# Nanobody mutations against a Haloprofundus output domain protein

The target was a Halobacterial output domain-containing protein from Haloprofundus.

Target sequence (possibly one domain of the protein): MDDSAAALSESAVHAARWDESTPPSTAAAVAVAEAKGVDPTEMKQLYRFVDPDALDALFVDRSAASVAFGLSGYEVLVTSAGDVFVFDEHTERVR

Starting nanobody (VHH), numbered sequentially along the chain: DVQLVESGGGLVQPGGSLRLSCAASGFTSDIVATGWFRQAPGKEREFIGAIAIKTGLIFYAVSVKGRFTISRDNSKNTLYLQMNSLRPEDTAVYYCAAGEKRRGPGDFKQYWGQGTLVTVSS

Structure prediction before any mutation:
């Protein structure tokens, strides 16, 4: 598990953290925006697409240890430990 | 009240496929996500995947991505789990779940079905 997170961190094109002041949904959208190099208008679309209530609900009572989803051509991994990893979805080997 | 009823479990051979259904009722606008979990004998309950009701964004556990597919029929309020390339390690009780947003940051309530057993064995 720790070894898996370290390996994923090495292959990520971008990494970030979430916490009480930066919820998982916000951290994910910002991380993808940074990896993609997008302007504020596209950032707003990314944030709207990531439903913050839905994503944040997955971490209640440690119901999920980690989740993955696609966003704007990237694969995003969010962990209950506060990690956000962004991977290039173009690379099928990451799966 | 929120009610979740799973169906479709059974015995299947390794490499086979199985589709689970979850009939949901009583969803209000505060239900924000619905998804699947499983619990194998002697293990903790494991997240499989979920769908955000407002946006349709689907989240998967890394362990099942590529083999399992979640979909939802909004007109029937039915959640599906398509499981392909099944392995003996997929043997578990599979639960449908829903998350309800309460008041306050991070304040959610989860609802659970009673589960459906999937056994993968040759």
């Amino acid at each position: 598990m720790d070894d898996s997170a370290a390996a994923l961190s090495e292959s990520a094109v971008h990494a970030a953290r979430w916490d009480e002041s930066t919820p998982p949904s916000t951290a994910a959208a910002v991380a993808v925006a940074e990896a993609k190099g997008v302007d504020p208008t596209e950032m707003k679309q990314l944030y709207r697409f990531v439903d913050p209530d839905a994503l944040d609900a997955l971490f209640v009572d440690r119901s999920a240890a980690s989740v993955a989803f696609g966003l704007s051509g990237y694969e995003v991994l969010v962990t209950s430990a506060g990690d956000v990893f962004v991977f290039d979805e173009h690379t099928e080997r990451v799966r | 009240d929120v009610q979740l009823v799973e169906s479709g479990g059974g015995l299947v051979q390794p490499g086979g496929s199985l589709r689970l259904s979850c009939a949901a009722s009583g969803f209000t606008s505060d239900i924000v996500a619905t998804g699947w979990f499983r619990q194998a004998p002697g293990k903790e309950r494991e997240f499989i995947g979920a769908i955000a009701i407002k946006t349709g964004l689907i989240f998967y556990a890394v362990s099942v991505k590529g083999r399992f597919t979640i979909s939802r029929d909004n007109s029937k309020n039915t959640l599906y789990l398509q499981m392909n390339s099944l392995r003996p390690e997929d043997t578990a009780v599979y639960y449908c779940a829903a998350g309800e947003k309460r008041r306050g940051p991070g304040d959610f309530k989860q609802y659970w079905g009673q589960g459906t057993l999937v056994t993968v064995s040759s």

Every structure and effect on binding described here was computed rather than measured in an experiment.

## 1. F108->E

The mutation F108->E, in the binder's CDR3, ranked worse than the starting design, which served as the first reference. It replaced a large aromatic ring with a negatively charged side chain. Neither version could be placed on the target with confidence, so no particular contact explained the drop. The binder kept F108.

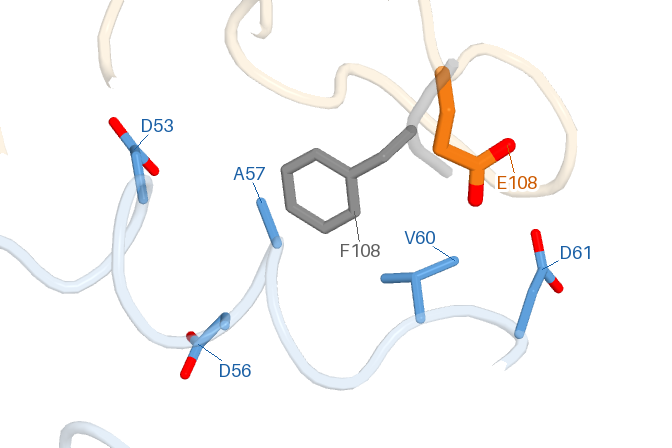
Close-up of binder F108->E, with the old side chain in gray, the new one in orange and target D53, D56, A57, V60 and D61 in blue. The close-ups each come from a single predicted structure, whose polar contacts are dashed; the text counts only contacts that most of the models share.

## 2. Q110->I

With Q110->I, also in CDR3, the modelled interaction stayed about the same. A polar amide gave way to a branched hydrocarbon, but the binder's position remained uncertain before and after, leaving no reliable contacts to compare. The starting design remained the reference.

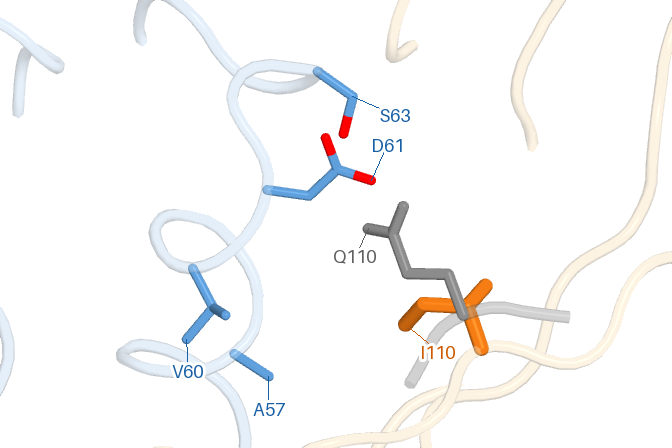
Binder Q110->I is shown with target A57, V60, D61 and S63.

## 3. I58->L

In CDR2, I58->L made the modelled interaction stronger. The reference had lacked a dependable pose, whereas this design could be placed on the target, with binder L58 just grazing target A68 and F69 in a strand.

Leucine and isoleucine are equal in size and differ in where they branch. Such faint contact hardly explained the gain, so the effect may have been indirect: moving the branch away from the backbone could have helped this stretch of CDR2 settle beside the target strand. The mutation was carried forward in the new reference.

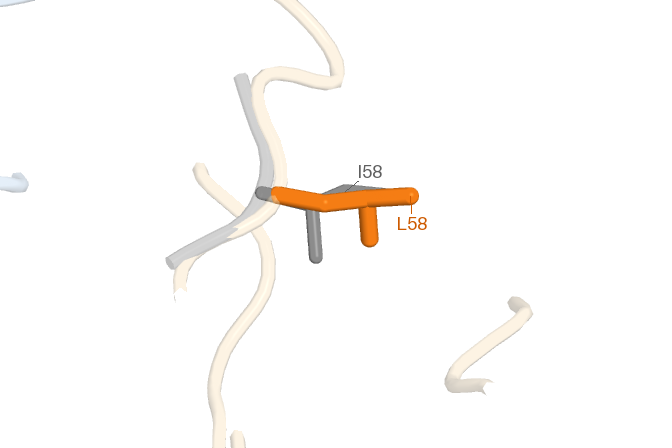
Binder I58->L is shown with no target residue close enough to be drawn.

## 4. A52->S

The CDR2 mutation A52->S left the ranking essentially unchanged. Binder A52 had rested against target D51, and serine kept that contact while adding a hydrogen bond to the same residue. Nearby, binder T55 lost its own hydrogen bond and packing with target D51. It lay against target F49 instead and bonded to that residue's backbone.

Target D51 had thus exchanged one hydrogen-bond partner for another, which probably explained why the added hydroxyl brought no net benefit. The reference retained alanine.

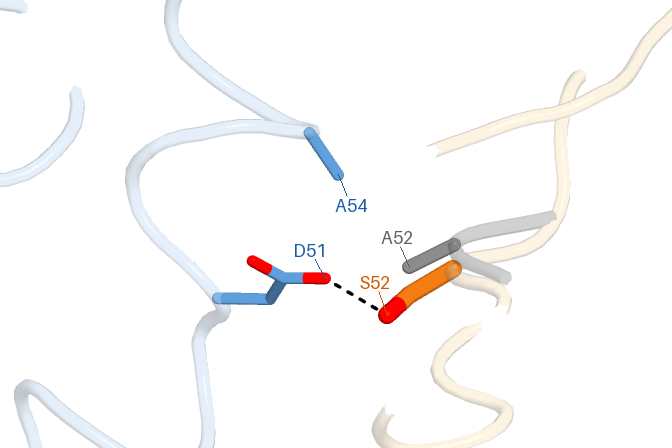
Binder A52->S appears alongside target D51 and A54.

## 5. G106->I

Introducing G106->I into CDR3 weakened the modelled interaction. In the reference, binder G106 made only glancing contact with target V60, and with isoleucine there the complex could no longer be predicted reliably.

Glycine can adopt backbone angles that are unfavorable for other residues, especially those branched close to the backbone. The loop may have needed that freedom, or it may have had no room for a side chain. The mutation was dropped.

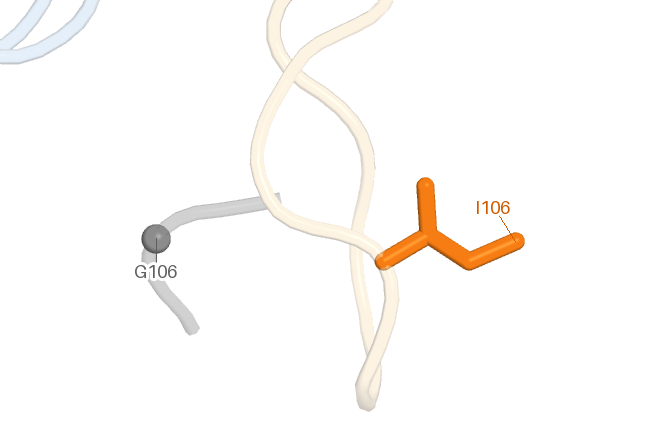
Binder G106->I is laid onto the earlier design's pose, with no target residue near enough to be drawn.

## 6. G106->L

G106->L, at the same CDR3 position, ranked worse than the reference. Where glycine had brushed target V60, leucine left the binder without a well-defined placement.

Since both isomers fared poorly, the position of the branch was unlikely to be the main problem. Added bulk or the loss of glycine's flexibility fitted both results, although these designs could not separate the two explanations. Binder G106 stayed.

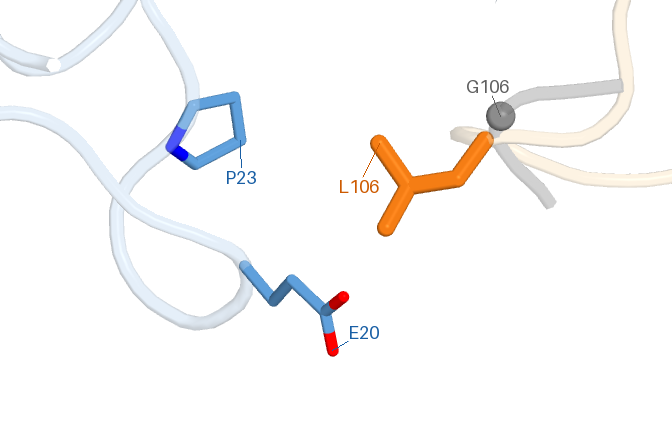
This view shows binder G106->L with target E20 and P23.

## 7. A52->F

After A52->F in CDR2, the modelled interaction became far weaker. The alanine methyl group had sat against target D51, while the phenylalanine design gave no trustworthy pose.

Serine had been tolerated here, which pointed to size as the likely difficulty. A ring at such close range could have kept CDR2 from approaching the target. The reference was unchanged.

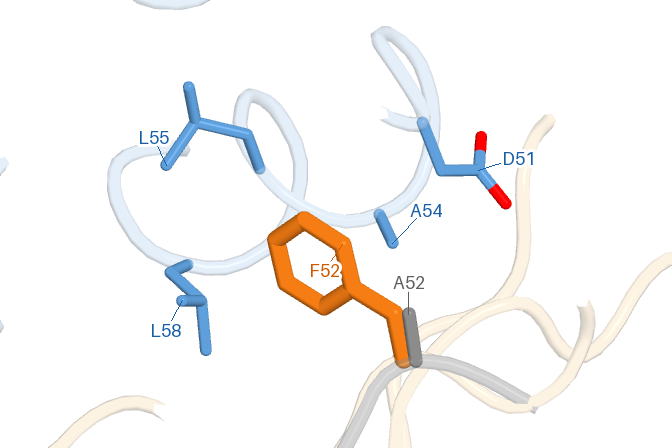
Binder A52->F is drawn with target D51, A54, L55 and L58.

## 8. G99->I

The design carrying G99->I, near the start of CDR3, ranked far better than the reference. Binder G99 had made no consistent contact with the target, but isoleucine packed against target A57 in a helix. Elsewhere, binder Q110 gained a hydrogen bond to target S63, and binder F108 lost its contact with target D56.

Alanine's short side chain leaves a nonpolar spot on a helix that a larger hydrophobic partner can cover. Isoleucine probably filled space that glycine had left empty, and it may also have steadied the base of the loop. The same substitution had hurt at binder position 106, so its value depended on where the glycine sat. The new reference carried both L58 and I99.

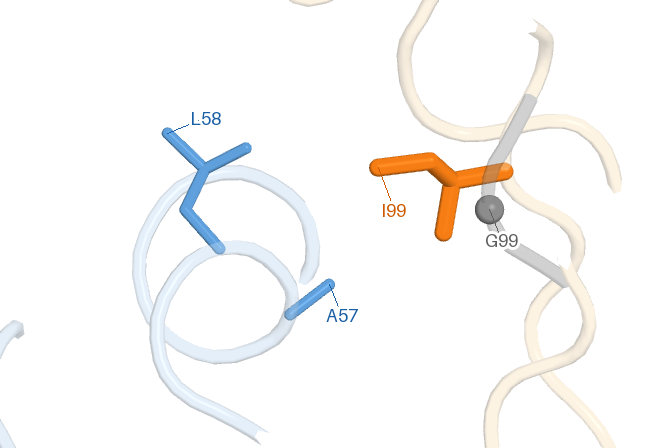
Binder G99->I is shown beside target A57 and L58.

## 9. F59->Y

Adding a hydroxyl through F59->Y in CDR2 gave a weaker modelled interaction. Binder F59 lay against target L55 and L58 from the helix and V67 and F69 from the strand, and tyrosine touched the same residues.

The contacts alone therefore did not account for the loss. All of those partners were hydrophobic, however, so a plausible cause was the cost of taking a hydroxyl out of water without giving it a hydrogen bond in return. Phenylalanine was retained.

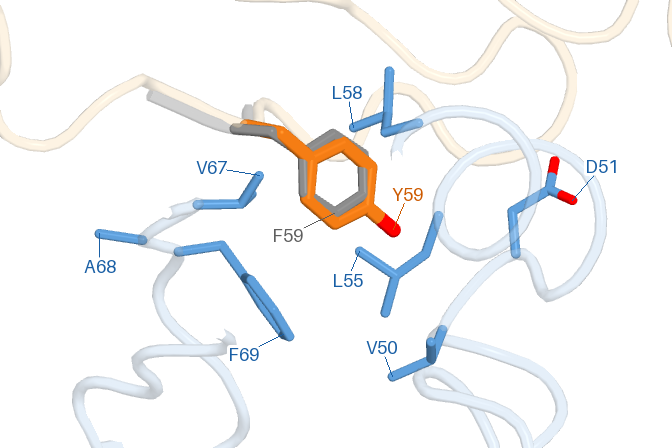
Binder F59->Y appears with target V50, D51, L55, L58, V67, A68 and F69.

## 10. A52->K

A52->K put a long, positively charged side chain into CDR2 and ranked far worse. In place of alanine's close fit against target D51, there was no longer a reliable arrangement of the two proteins.

An acidic neighbor can suit lysine, but only if the side chain has room. With serine tolerated and both phenylalanine and lysine strongly disfavored, binder position 52 appeared to be limited mainly by space. The mutation was not kept.

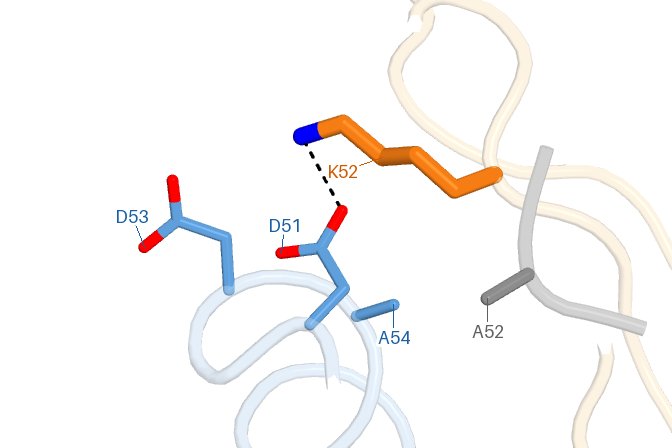
The close-up shows binder A52->K with target D51, D53 and A54.

## 11. Q110->F

With Q110->F in CDR3, the modelled interaction grew stronger. Binder Q110 had formed a hydrogen bond to target S63, whereas phenylalanine only skimmed target A57 and S63. Binder K101 also lost its salt bridge to target D53.

These contact changes offered no clear reason for a gain. The ring may have loosely sheltered the region around target A57, and the lost polar bonds may have been worth little if exposed to water. Isoleucine had made no difference at this position, but that was before L58 and I99 were present, so the two results did not establish a preference for an aromatic residue. F110 joined those mutations in the reference.

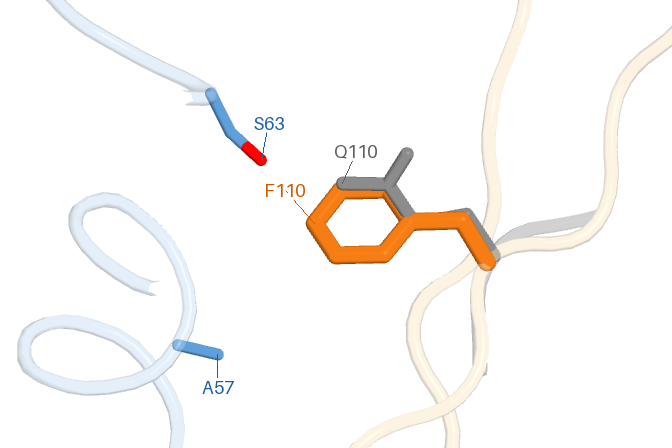
Binder Q110->F is drawn next to target A57 and S63.

## 12. D30->G

The CDR1 mutation D30->G ranked about level with the reference. Neither aspartate nor glycine had a persistent contact with the target, which was consistent with a position outside the interface. Binder F108 regained its packing against target D56, without an evident benefit. D30 was left in place.

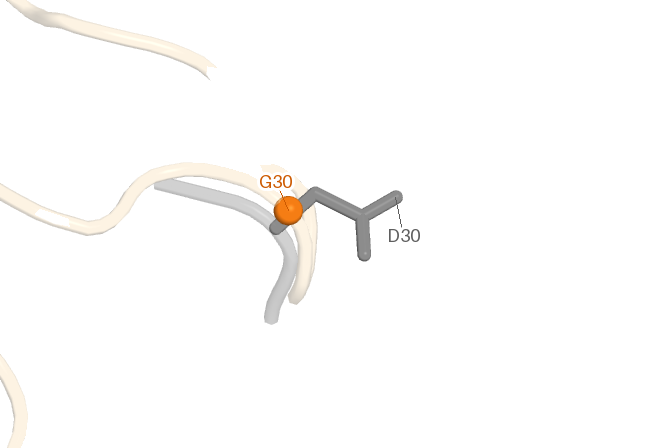
Binder D30->G is shown without target residues, as none was close enough to be drawn.

## 13. L57->F

Enlarging a CDR2 side chain with L57->F made the modelled interaction much weaker. Binder L57 had rested on target V50, while phenylalanine lay against target F49 and F69 instead. The salt bridge between binder K101 and target D53 also returned.

Aromatic neighbors often suit phenylalanine, but here they came at the expense of the valine contact. The broad, rigid ring probably could not occupy the space used by leucine and settled into a poorer fit. The reference kept L57.

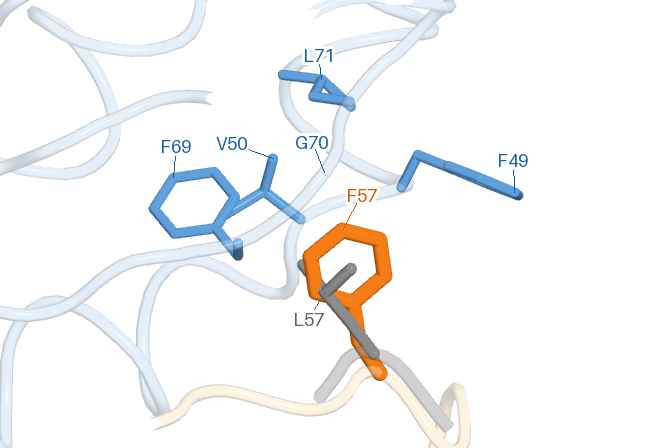
Binder L57->F appears with target F49, V50, F69, G70 and L71.

## 14. F108->K

F108->K in CDR3 produced a design that ranked worse. The ring of binder F108 had spanned target D53, A57 and V60, and lysine kept only the contact with A57. Binder K101 recovered its salt bridge to target D53, but this did not offset the loss.

Glutamate had also ranked worse at position 108, in the starting design. Because both charges were disfavored, the broad nonpolar surface of phenylalanine seemed to be what mattered, even beside an acidic target residue. The mutation was discarded.

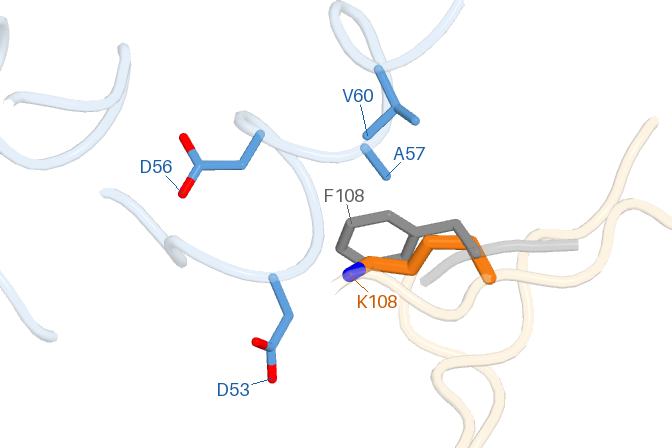
Binder F108->K is shown with target D53, D56, A57 and V60.

## 15. D30->N

Removing a CDR1 charge with D30->N had no appreciable effect on the modelled interaction. Like aspartate, asparagine made no lasting contact with the target, although the salt bridge from binder K101 to target D53 reappeared.

Together with the glycine result, this suggested that neither the charge nor the side chain at binder position 30 contributed much. The reference stayed as it was.

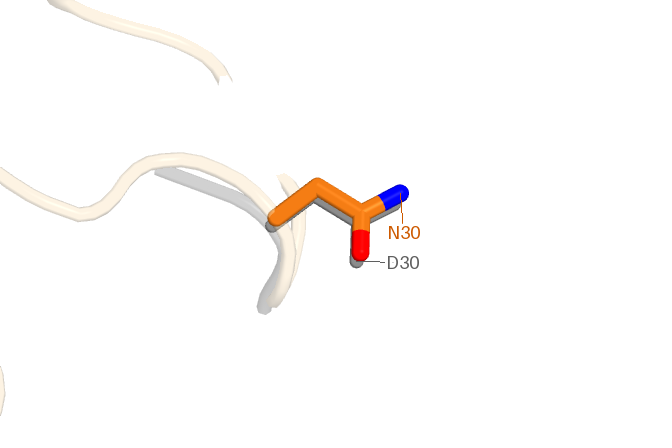
This view of binder D30->N has no target residue near enough to be drawn.

## 16. K101->R

Exchanging one positive CDR3 residue for another, K101->R left the design ranked about the same. Binder K101 lay against target D53, and arginine preserved that contact while adding a salt bridge to it.

A bridge at this site had already come and gone without any sign that it helped. The attraction may have been largely cancelled by the cost of drawing both charged groups out of water. Lysine remained in the reference.

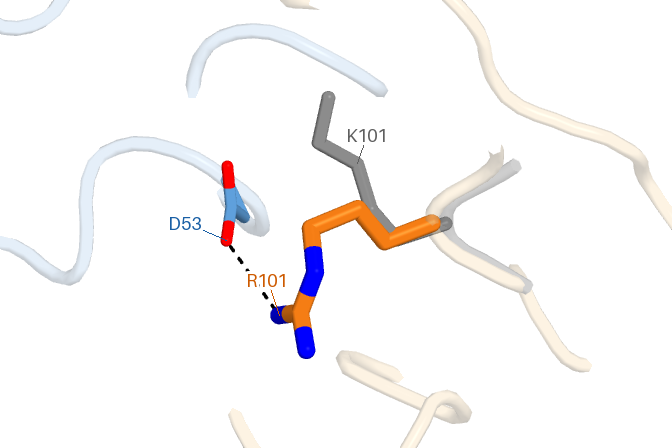
Binder K101->R is drawn with target D53.

## 17. L57->I

Under L57->I in CDR2, the modelled interaction held roughly steady. Isoleucine maintained leucine's contact with target V50 and also reached target F49, while binder V62 gained packing against target L77.

The extra contacts brought no clear advantage. Set beside the phenylalanine result, this suggested that an aliphatic side chain able to stay on target V50 mattered more than reaching target F49. The mutation was not carried forward.

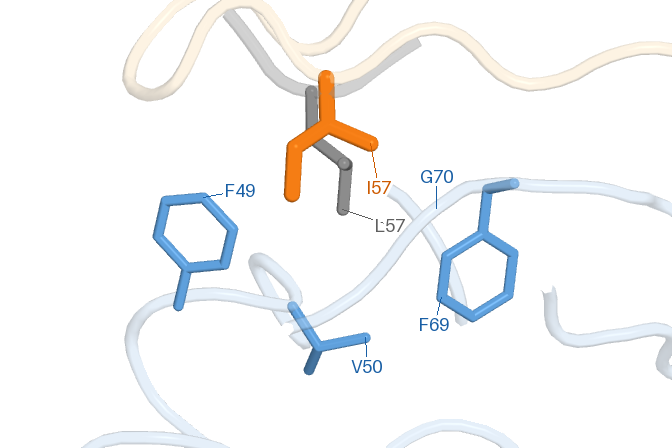
Binder L57->I appears beside target F49, V50, F69 and G70.

## The best design and what the target favored

The best design overall was design 11, which combined I58->L, G99->I and Q110->F. It ranked far better than the starting nanobody, and its interface was predicted with confidence.

Final sequence: DVQLVESGGGLVQPGGSLRLSCAASGFTSDIVATGWFRQAPGKEREFIGAIAIKTGLLFYAVSVKGRFTISRDNSKNTLYLQMNSLRPEDTAVYYCAAIEKRRGPGDFKFYWGQGTLVTVSS

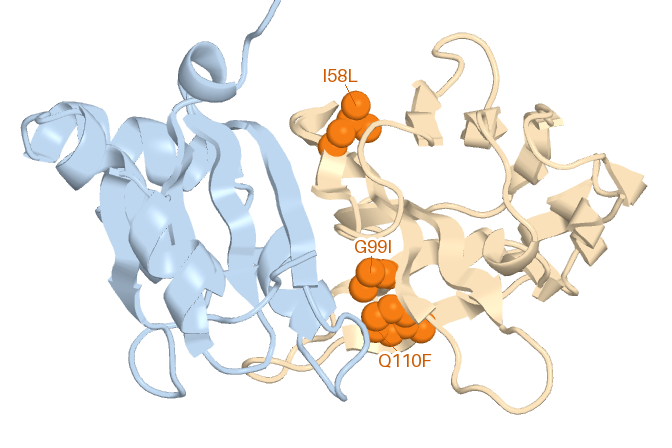
The whole final complex is shown with the target in pale blue, the binder in pale orange and the side chains that differ from the start as orange spheres.

The predictions favored a largely hydrophobic binder surface spanning a target helix and the neighboring strand. Binder F59 lay against target A54, L55, L58, V67 and F69, supported by framework F47 on target L58, A64 and V67 and framework F37 on target S63. Along the helix, binder V32 and K101 met target D53, binder A33 met target A54, and binder I99 and F108 shared target A57. The framework also supplied a hydrogen bond between the backbones of binder Y60 and target A68, and a salt bridge from binder K65 to target E75. The framework contacts and those of binder V32 and A33 were never tested by mutation.

Among the tested binder positions, the predictions favored phenylalanine at 59 and 108, leucine or isoleucine at 57, a small residue at 52 facing target D51, and glycine at 106. Isoleucine at 99 gave the largest predicted gain. Leucine at 58 and phenylalanine at 110 also helped despite only light contact, while position 30 tolerated both substitutions and position 101 accepted either lysine or arginine.

The changes to avoid in the binder, by these predictions, were bulk at 52 or 106, phenylalanine at 57, a hydroxyl on the ring at 59 and either charge at 108. Added polar bonds to target D51 or D53 brought no clear predicted benefit, and the modelled interaction responded most favorably to nonpolar side chains that fitted the available space.